Shaping an antibody Fv against a Pseudomonas peptidase

The target is a peptidase from Pseudomonas, and the sequence used may represent just one of its domains. The binding site is helical. It has a hydrophobic patch formed by Ala25, Leu26, Phe29, Leu40, Leu41, Met44 and Ile47, bordered by Lys33 and Asp37, and a largely acidic stretch running from Glu48 to Glu63.

Target sequence: MALNKPNQELRRDLIAAAFDLEEAALEMFRVAKQRGDTELLEAMRTIEKLHEQADRLTAYADEVKAARITRAKAE

Starting Fv: VH: QVQLVQSGAEVKKPGASVKVSCKASGYTDPISLMNWMRQAPGQGLEWMGWILIAAGLTKYADKFQGRVTFTLDTSISTAYMELSRLRSDDTAVYYCARFDFFIRFLDYWGQGTLVTVSS VL: DVVMTQSPLSLPVTLGQPASISCRSSQSSPNLAALYRFHWYLQKPGQSPQLLIYKLSKRASGVPDRFSGSGSGTDFTLKISRVEAEDVGVYYCMQNTFEGLTFGQGTKLEIK

The predicted pose of the binder on its target:
Amino acid sequence: MALNKPNQELRRDLIAAAFDLEEAALEMFRVAKQRGDTELLEAMRTIEKLHEQADRLTAYADEVKAARITRAKAE
Amino acid sequence: QVQLVQSGAEVKKPGASVKVSCKASGYTDPISLMNWMRQAPGQGLEWMGWILIAAGLTKYADKFQGRVTFTLDTSISTAYMELSRLRSDDTAVYYCARFDFFIRFLDYWGQGTLVTVSS
Amino acid sequence: DVVMTQSPLSLPVTLGQPASISCRSSQSSPNLAALYRFHWYLQKPGQSPQLLIYKLSKRASGVPDRFSGSGSGTDFTLKISRVEAEDVGVYYCMQNTFEGLTFGQGTKLEIK
């Protein structure tokens, strides 16, 4: 079943936001790795929080695809 | 393709230590966590902890804190798990498995290493 | 600490019939992200565990579409629409956090 345009855009935006969070998490890992084990461990804890938000956004995108979350048509 | 090959079965007496190896063949991303689990005969899987391949950073499950040590030899792509002060209830099959920190599930498992602790 | 409780622990099934395995997490989280920390593994007789379902409902490579995963809140379900002989083994649910991994007790699926 094809999504209408507002819901296609919503799904795309949620997926893009999730990818941006994952990309930021990866860069945080790289920077922290250069600084030492204590800094890396702390960064990994922060990255886990970013993973949680990325997973949340991905789950919402899946709900939009399944039509369990919908955006009403604008004008 | 990643394969994890573990060292062979071991028989130990109570009070001894055992060191199990896990050699990765194929590419292993430095952001991977090598996890260790064990499975007592007829029992379920029990997580023991992980070691981060990139840095040797470790996390141990509370139950094993103070008895288990994870180490790496990156020159031969091998992770090690050493369990000390063995007792009979440490008899189990020990597994290594890869956890990619960014994918966040165990995707490759070693074949298992039986450690038998008996007097 | 998170505890994962599976039921049933023993599941005899007739070939060709459906099977359902439940897993409950002690961690009460309405957060949709908690659903994506949830995975299923199959340990066939004499083998190491292998990934079956990841992130709640996504089938691992090579897993037939007769396997499906679902869940909400703290309750998760693995379903096999039609059990085949190769499905015999112990099924584990697993939940991961930065603090560690937690497995369910396992469900032994057997052909009766």

Residues are numbered sequentially along each chain, without an antibody numbering scheme. All structures and binding effects here are computed, and none has been tested by experiment.

At the start, heavy-chain Ile31, Leu52, Leu57, Phe101 and Phe102 cover the hydrophobic patch, while heavy-chain Arg104 forms salt bridges with target Glu22 and Asp55. The light chain lies mainly along the acidic stretch. Each mutant is made from the best design so far, called the working design, and compared with it.

The first mutant combines heavy-chain L52P and F102I with light-chain F98W, and its predicted effect is to reduce binding greatly. Heavy-chain Phe102, in CDR-H3, originally lies against target Ala25, Leu26, Phe29, Ile47 and His51, while heavy-chain Leu52 and light-chain Phe98 both reach target Met44. The mutant cannot be placed reliably on the target. Isoleucine may cover too little of the ring's footprint, but proline could also distort CDR-H2, and tryptophan could crowd its neighbors.

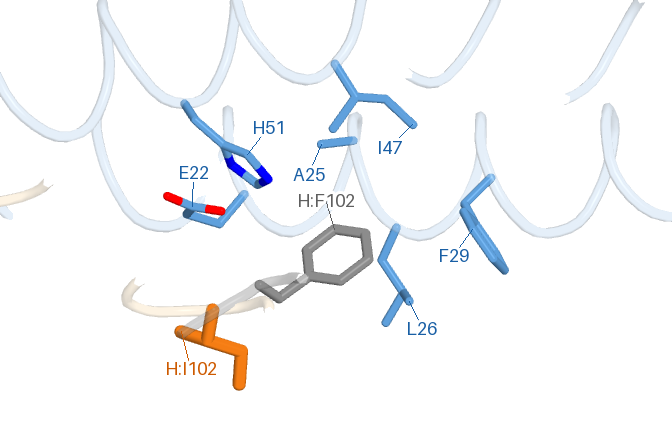
Heavy-chain F102I is overlaid on the working design's pose near target Leu26, Phe29 and Ile47, with the old side chain gray, the new one orange and target residues blue. The close-ups each come from a single predicted structure, whose polar contacts are dashed; the discussion ignores those that don't recur across predictions.

In the computed comparison, heavy-chain L57I with F102D weakens binding severely. Leu57 of CDR-H2 starts out against target Asp37 and Leu41, but the mutant's contacts are uncertain. Isoleucine is a conservative replacement, so the likelier cause is the aspartate, which would have to shed water to enter a hydrophobic patch.

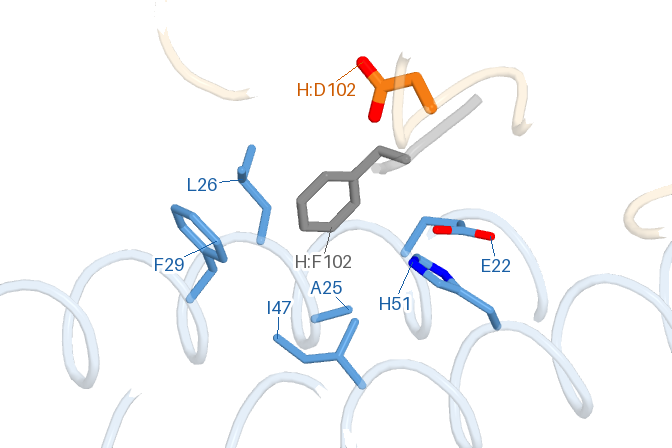
Heavy-chain F102D is overlaid on the working design's pose among target Ala25, Leu26, Phe29 and Ile47.

Heavy-chain F101I with R104T is predicted to fall far short of the working design. The original phenylalanine contacts target Phe29, Met44 and Ile47, and the arginine links two target carboxylates while resting on target His51. No dependable bound structure emerges. Threonine cannot form those salt bridges, although lost aromatic packing may matter as well.

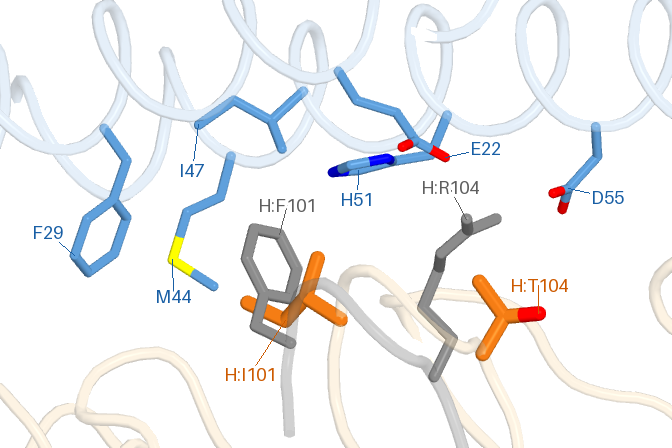
Heavy-chain F101I and R104T are shown with target Glu22, Phe29, Met44, Ile47 and Asp55.

What heavy-chain L52W and F102I with light-chain N31D do to predicted binding is reduce it sharply, leaving the binding mode unresolved. Tryptophan may be too large for the leucine's place beside target Leu40 and Met44, and the CDR-H3 ring is again missing. Light-chain Asn31 only grazes target Arg56, and any attraction an aspartate might add there does not rescue the combination.

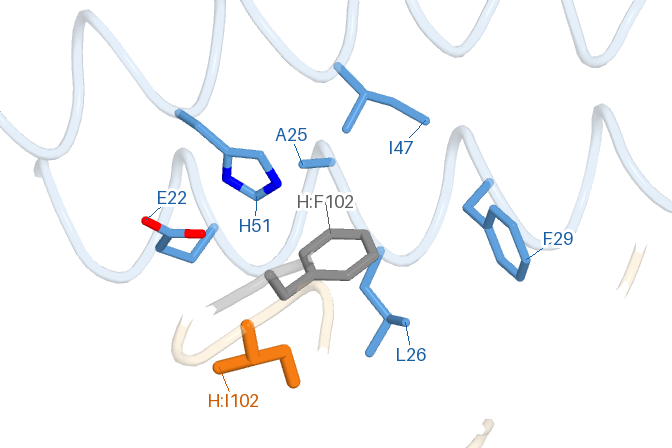
Heavy-chain F102I is shown beside target Leu26, Phe29, Ile47 and His51.

Heavy-chain L57I with light-chain L32P and Y36A is predicted to leave binding about unchanged, so it is not adopted. The isoleucine keeps target Asp37 and trades Leu41 for Leu40. In CDR-L1, proline gives up the leucine's contacts with target Ala59 and Tyr60. Alanine retains only target Asp55, losing the tyrosine's wider packing and its hydrogen bond to target Asp62. A new salt bridge from light-chain Lys55 to target Asp55 may offset these losses.

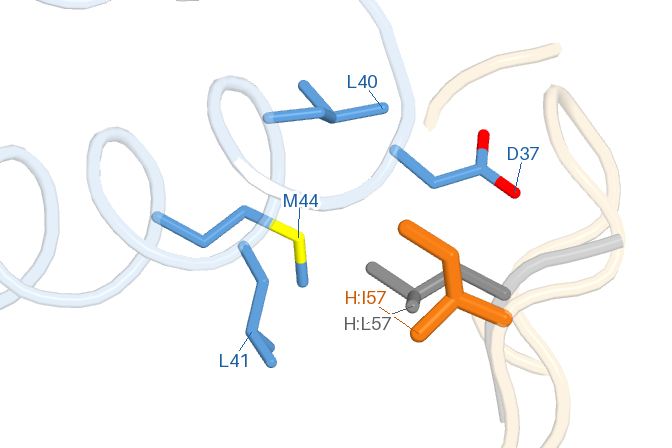
Heavy-chain L57I is shown with target Asp37, Leu40, Leu41 and Met44.

Heavy-chain R104L with light-chain T97A and F98D underperforms the working design by a wide predicted margin and yields no trustworthy complex. Leucine cannot replace the arginine's salt bridges. In CDR-L3, Thr97 only brushes target Glu48, but Phe98 lies against target Leu41, Met44, Arg45 and Glu48. An aspartate there would remove hydrophobic surface and might repel that glutamate.

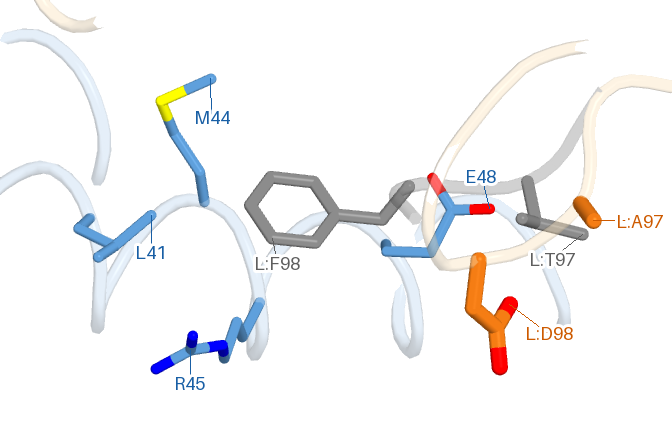
Light-chain F98D and T97A are overlaid on the working design's pose near target Leu41, Met44, Arg45 and Glu48.

The modeled effect of heavy-chain P30D with light-chain K55Y is to improve binding. Pro30 in CDR-H1 has no consistent target contact, whereas aspartate forms a salt bridge with target Lys33. Light-chain Lys55 only skims target Asp55, and its replacement makes no lasting contact. Elsewhere, heavy-chain Phe101 gains target His51, and light-chain Arg37 loses its salt bridge to target Glu52. The new charge pair at the patch's rim is a plausible explanation, though neither mutation is tested alone. Both enter the working design.

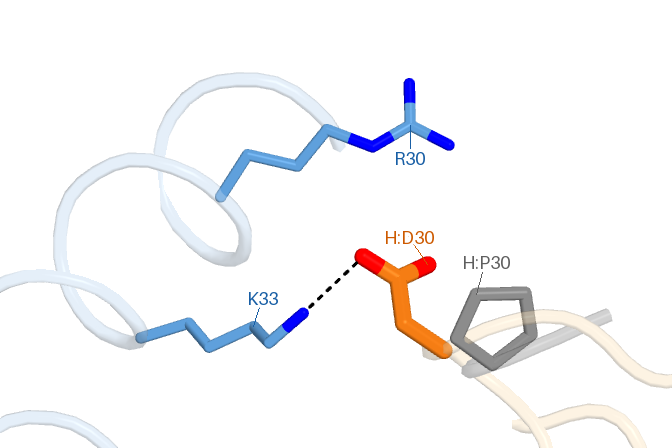
Heavy-chain P30D is shown with target Arg30 and Lys33.

By computation, heavy-chain L33Y with light-chain F98T weakens binding greatly. In the updated working design, heavy-chain Leu33 just reaches target Met44, and light-chain Phe98 rests on target Glu48. The mutant's placement is uncertain. Tyrosine may crowd the first position, while threonine may be too small and polar for the second.

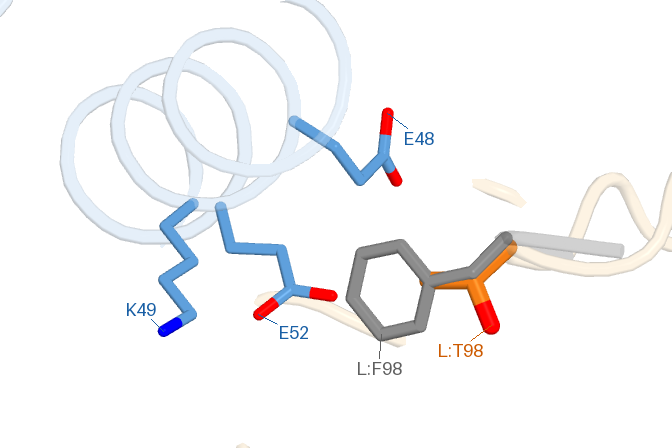
Light-chain F98T is shown with target Glu48, Lys49 and Glu52.

Heavy-chain L33V with light-chain P30N stands far below the working design in predicted binding. Valine loses the faint contact with target Met44, which heavy-chain Leu52 picks up, and neither residue at light-chain position 30 engages the target steadily. These small contact changes do not explain so large a drop.

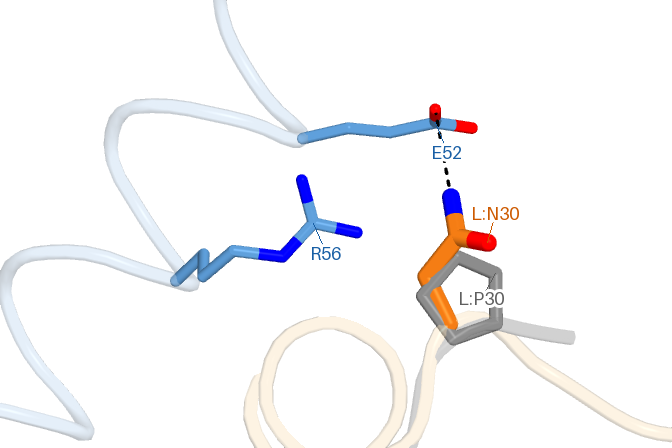
Light-chain P30N is shown with target Glu52 and Arg56.

For heavy-chain L52V with L57K, the expected effect on binding is a large reduction. Between them, these CDR-H2 leucines currently cover target Phe29, Leu40 and Leu41, and the mutant finds no convincing bound arrangement. Valine has less reach, and lysine may place a charge against nonpolar surface, even with target Asp37 nearby.

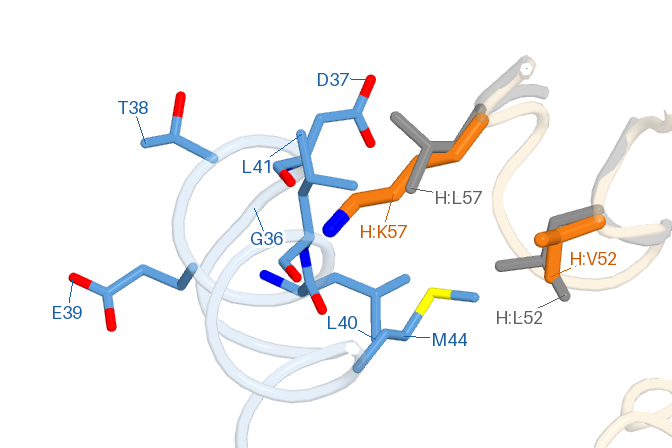
Heavy-chain L57K and L52V are overlaid on the working design's pose near target Asp37, Leu40, Leu41 and Met44.

Heavy-chain I31R and L57I with light-chain A33G are predicted to strengthen binding. Arginine preserves the contact with target Phe29, as its long side chain can lie against a ring. Heavy-chain Ile57 spans target Asp37, Leu40 and Leu41, where leucine reaches only Leu41. Glycine exchanges the alanine's packing against target Glu52 and Asp55 for glancing contacts.

Other residues shift too. Heavy-chain Leu52 gains target Met44, light-chain Asn31 gains target Arg56, and light-chain Leu32 moves from target Ala59 to Glu63. Heavy-chain Phe102 loses target His51, and light-chain Arg37 loses a salt bridge to target Glu48. Fuller coverage by CDR-H2 and a more flexible CDR-L1 may both contribute, and all three mutations are carried forward.

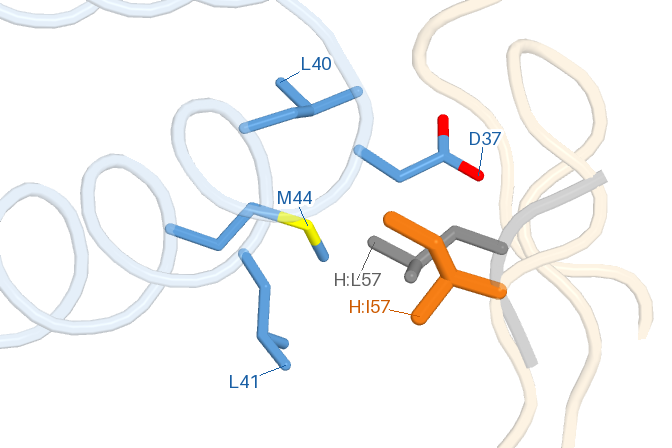
Heavy-chain L57I is shown beside target Asp37, Leu40, Leu41 and Met44.

Heavy-chain L33F with light-chain F98L is predicted to underperform this working design. The new phenylalanine settles against target Met44, but the leucine loses target Arg45 and scarcely reaches Glu48. Heavy-chain Phe102 regains target His51, and light-chain Lys58 forms a salt bridge with target Asp62. With gains as well as losses, the contacts alone do not account for the decline.

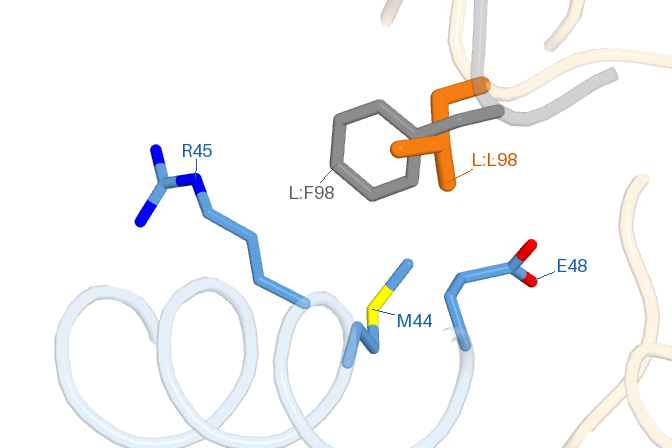
Light-chain F98L is shown with target Met44, Arg45 and Glu48.

What heavy-chain R31T with light-chain Y36A and F98L does to predicted binding is essentially nothing, and the working design stays. Threonine still meets target Phe29, while alanine loses target Thr58 and the hydrogen bond to Asp62. Here the leucine contacts target Met44 and Arg45 and makes a backbone hydrogen bond with Glu48. That may compensate for the missing tyrosine, and for heavy-chain Phe101 and light-chain Leu32 losing target Glu48 and Glu63, respectively.

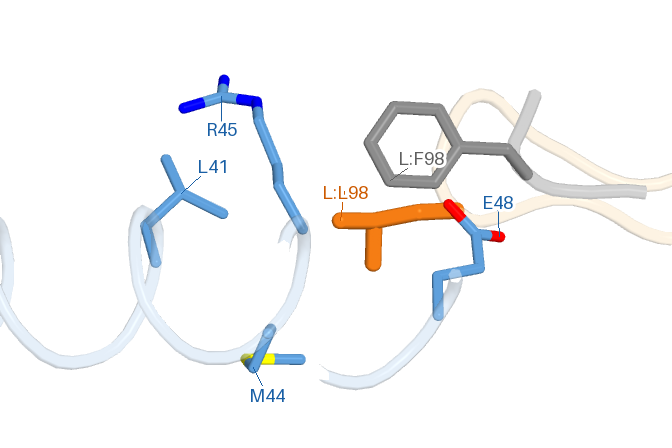
Light-chain F98L is shown with target Leu41, Met44, Arg45 and Glu48.

In the models, heavy-chain R31S with light-chain Y36M and R37K weakens binding. Serine keeps target Phe29, lysine turns a marginal contact with target Glu52 into a salt bridge, and heavy-chain Phe102 recovers target His51. Methionine loses target Thr58 and Asp62. Alanine loses the same partners in the preceding mutant without an overall penalty, so the cause remains unclear.

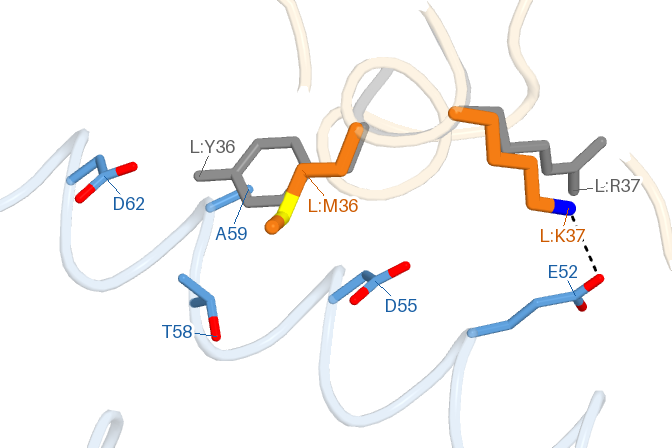
Light-chain Y36M and R37K are shown with target Glu52, Asp55, Thr58 and Asp62.

The light-chain set L32P, F98L and L101I outperforms the working design in predicted binding, and all three are kept. Proline sits against target Ala59 and Tyr60, replacing the leucine's contact with Glu63. Light-chain Leu98 keeps target Glu48 but not Arg45, and light-chain position 101 has no stable target contact before or after. Proline's compact ring may suit its less polar partners. It lacks these contacts in the earlier L32P mutant, suggesting that its fit depends on neighbors such as light-chain Gly33 and Tyr36, but its share of the gain is unknown.

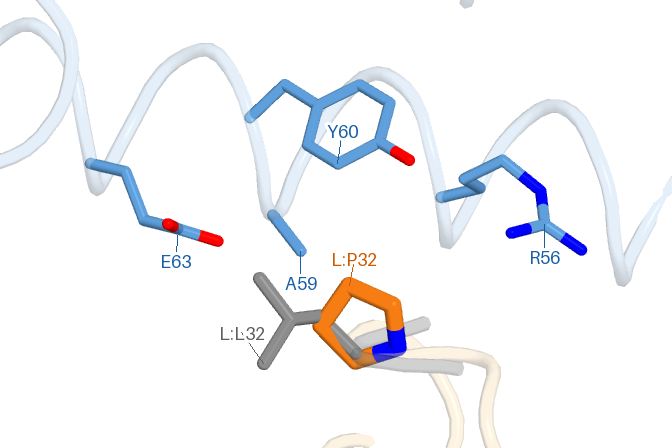
Light-chain L32P is shown with target Arg56, Ala59, Tyr60 and Glu63.

The computed effect of heavy-chain I57R with light-chain G33D and Y36I is a steep loss of binding, with no reliable complex to inspect. Arginine would bring charge to target Leu40 and Leu41, where isoleucine fits. Aspartate would add bulk and like charge near target Asp55, and replacing the tyrosine removes its hydrogen bond to target Asp62. Any of these could contribute.

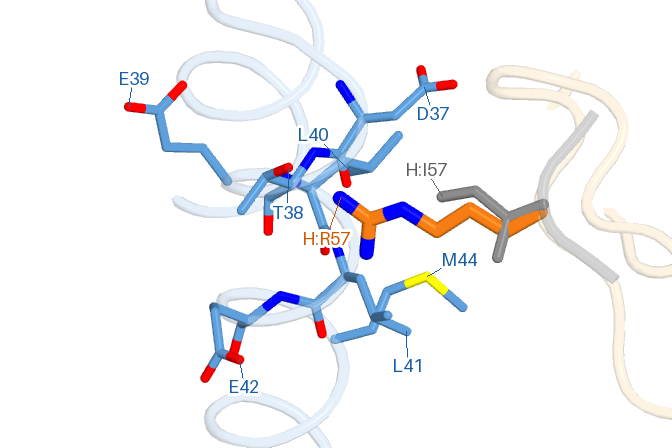
Heavy-chain I57R is overlaid on the working design's pose near target Asp37, Leu40 and Leu41.

Heavy-chain A55S with light-chain R37Q is predicted to leave binding much the same and is not retained. Serine, like alanine, only brushes target Asp37 and Leu40. Glutamine replaces the arginine's faint contact with target Glu52 by a hydrogen bond to target Asp55, perhaps balancing the loss of positive charge near an acidic surface.

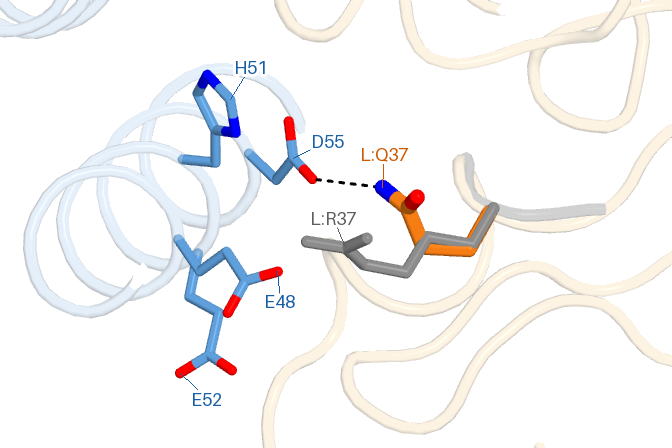
Light-chain R37Q is shown with target Glu48, His51, Glu52 and Asp55.

The best design overall carries heavy-chain P30D, I31R and L57I with light-chain L32P, A33G, K55Y, F98L and L101I. It is predicted to bind far better than the starting Fv, and its interface is modeled with confidence.

Final Fv: VH: QVQLVQSGAEVKKPGASVKVSCKASGYTDDRSLMNWMRQAPGQGLEWMGWILIAAGITKYADKFQGRVTFTLDTSISTAYMELSRLRSDDTAVYYCARFDFFIRFLDYWGQGTLVTVSS VL: DVVMTQSPLSLPVTLGQPASISCRSSQSSPNPGALYRFHWYLQKPGQSPQLLIYYLSKRASGVPDRFSGSGSGTDFTLKISRVEAEDVGVYYCMQNTLEGITFGQGTKLEIK

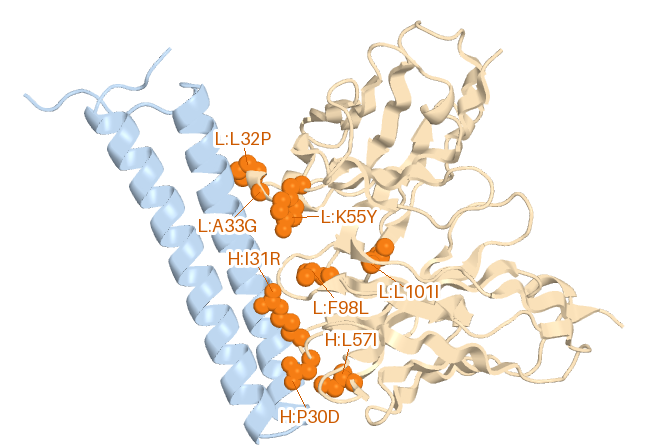
The whole final complex shows the target in pale blue and the binder in pale orange, with side chains that differ from the start as orange spheres.

For this target, the predictions favor a hydrophobic center flanked by matched charges. Aromatic heavy-chain Phe101 and Phe102 cover the surface around target Phe29 and Ile47, and aliphatic heavy-chain Leu52 and Ile57 cover target Leu40, Leu41 and Met44. At the edges, acidic heavy-chain Asp30 pairs with target Lys33, and basic heavy-chain Arg104 with target Glu22 and Asp55. Light-chain Asn31, Pro32 and Tyr36 extend the interface along the helix, although the tyrosine can give way to alanine in some combinations.

The predictions disfavor combinations that replace the two CDR-H3 rings or heavy-chain Arg104, alter heavy-chain Leu33 or Leu52, put positive charge at heavy-chain position 57, or put a small polar residue at light-chain position 98, where phenylalanine or leucine can serve. Because every mutant carries several changes, each of these preferences is an inference from combinations.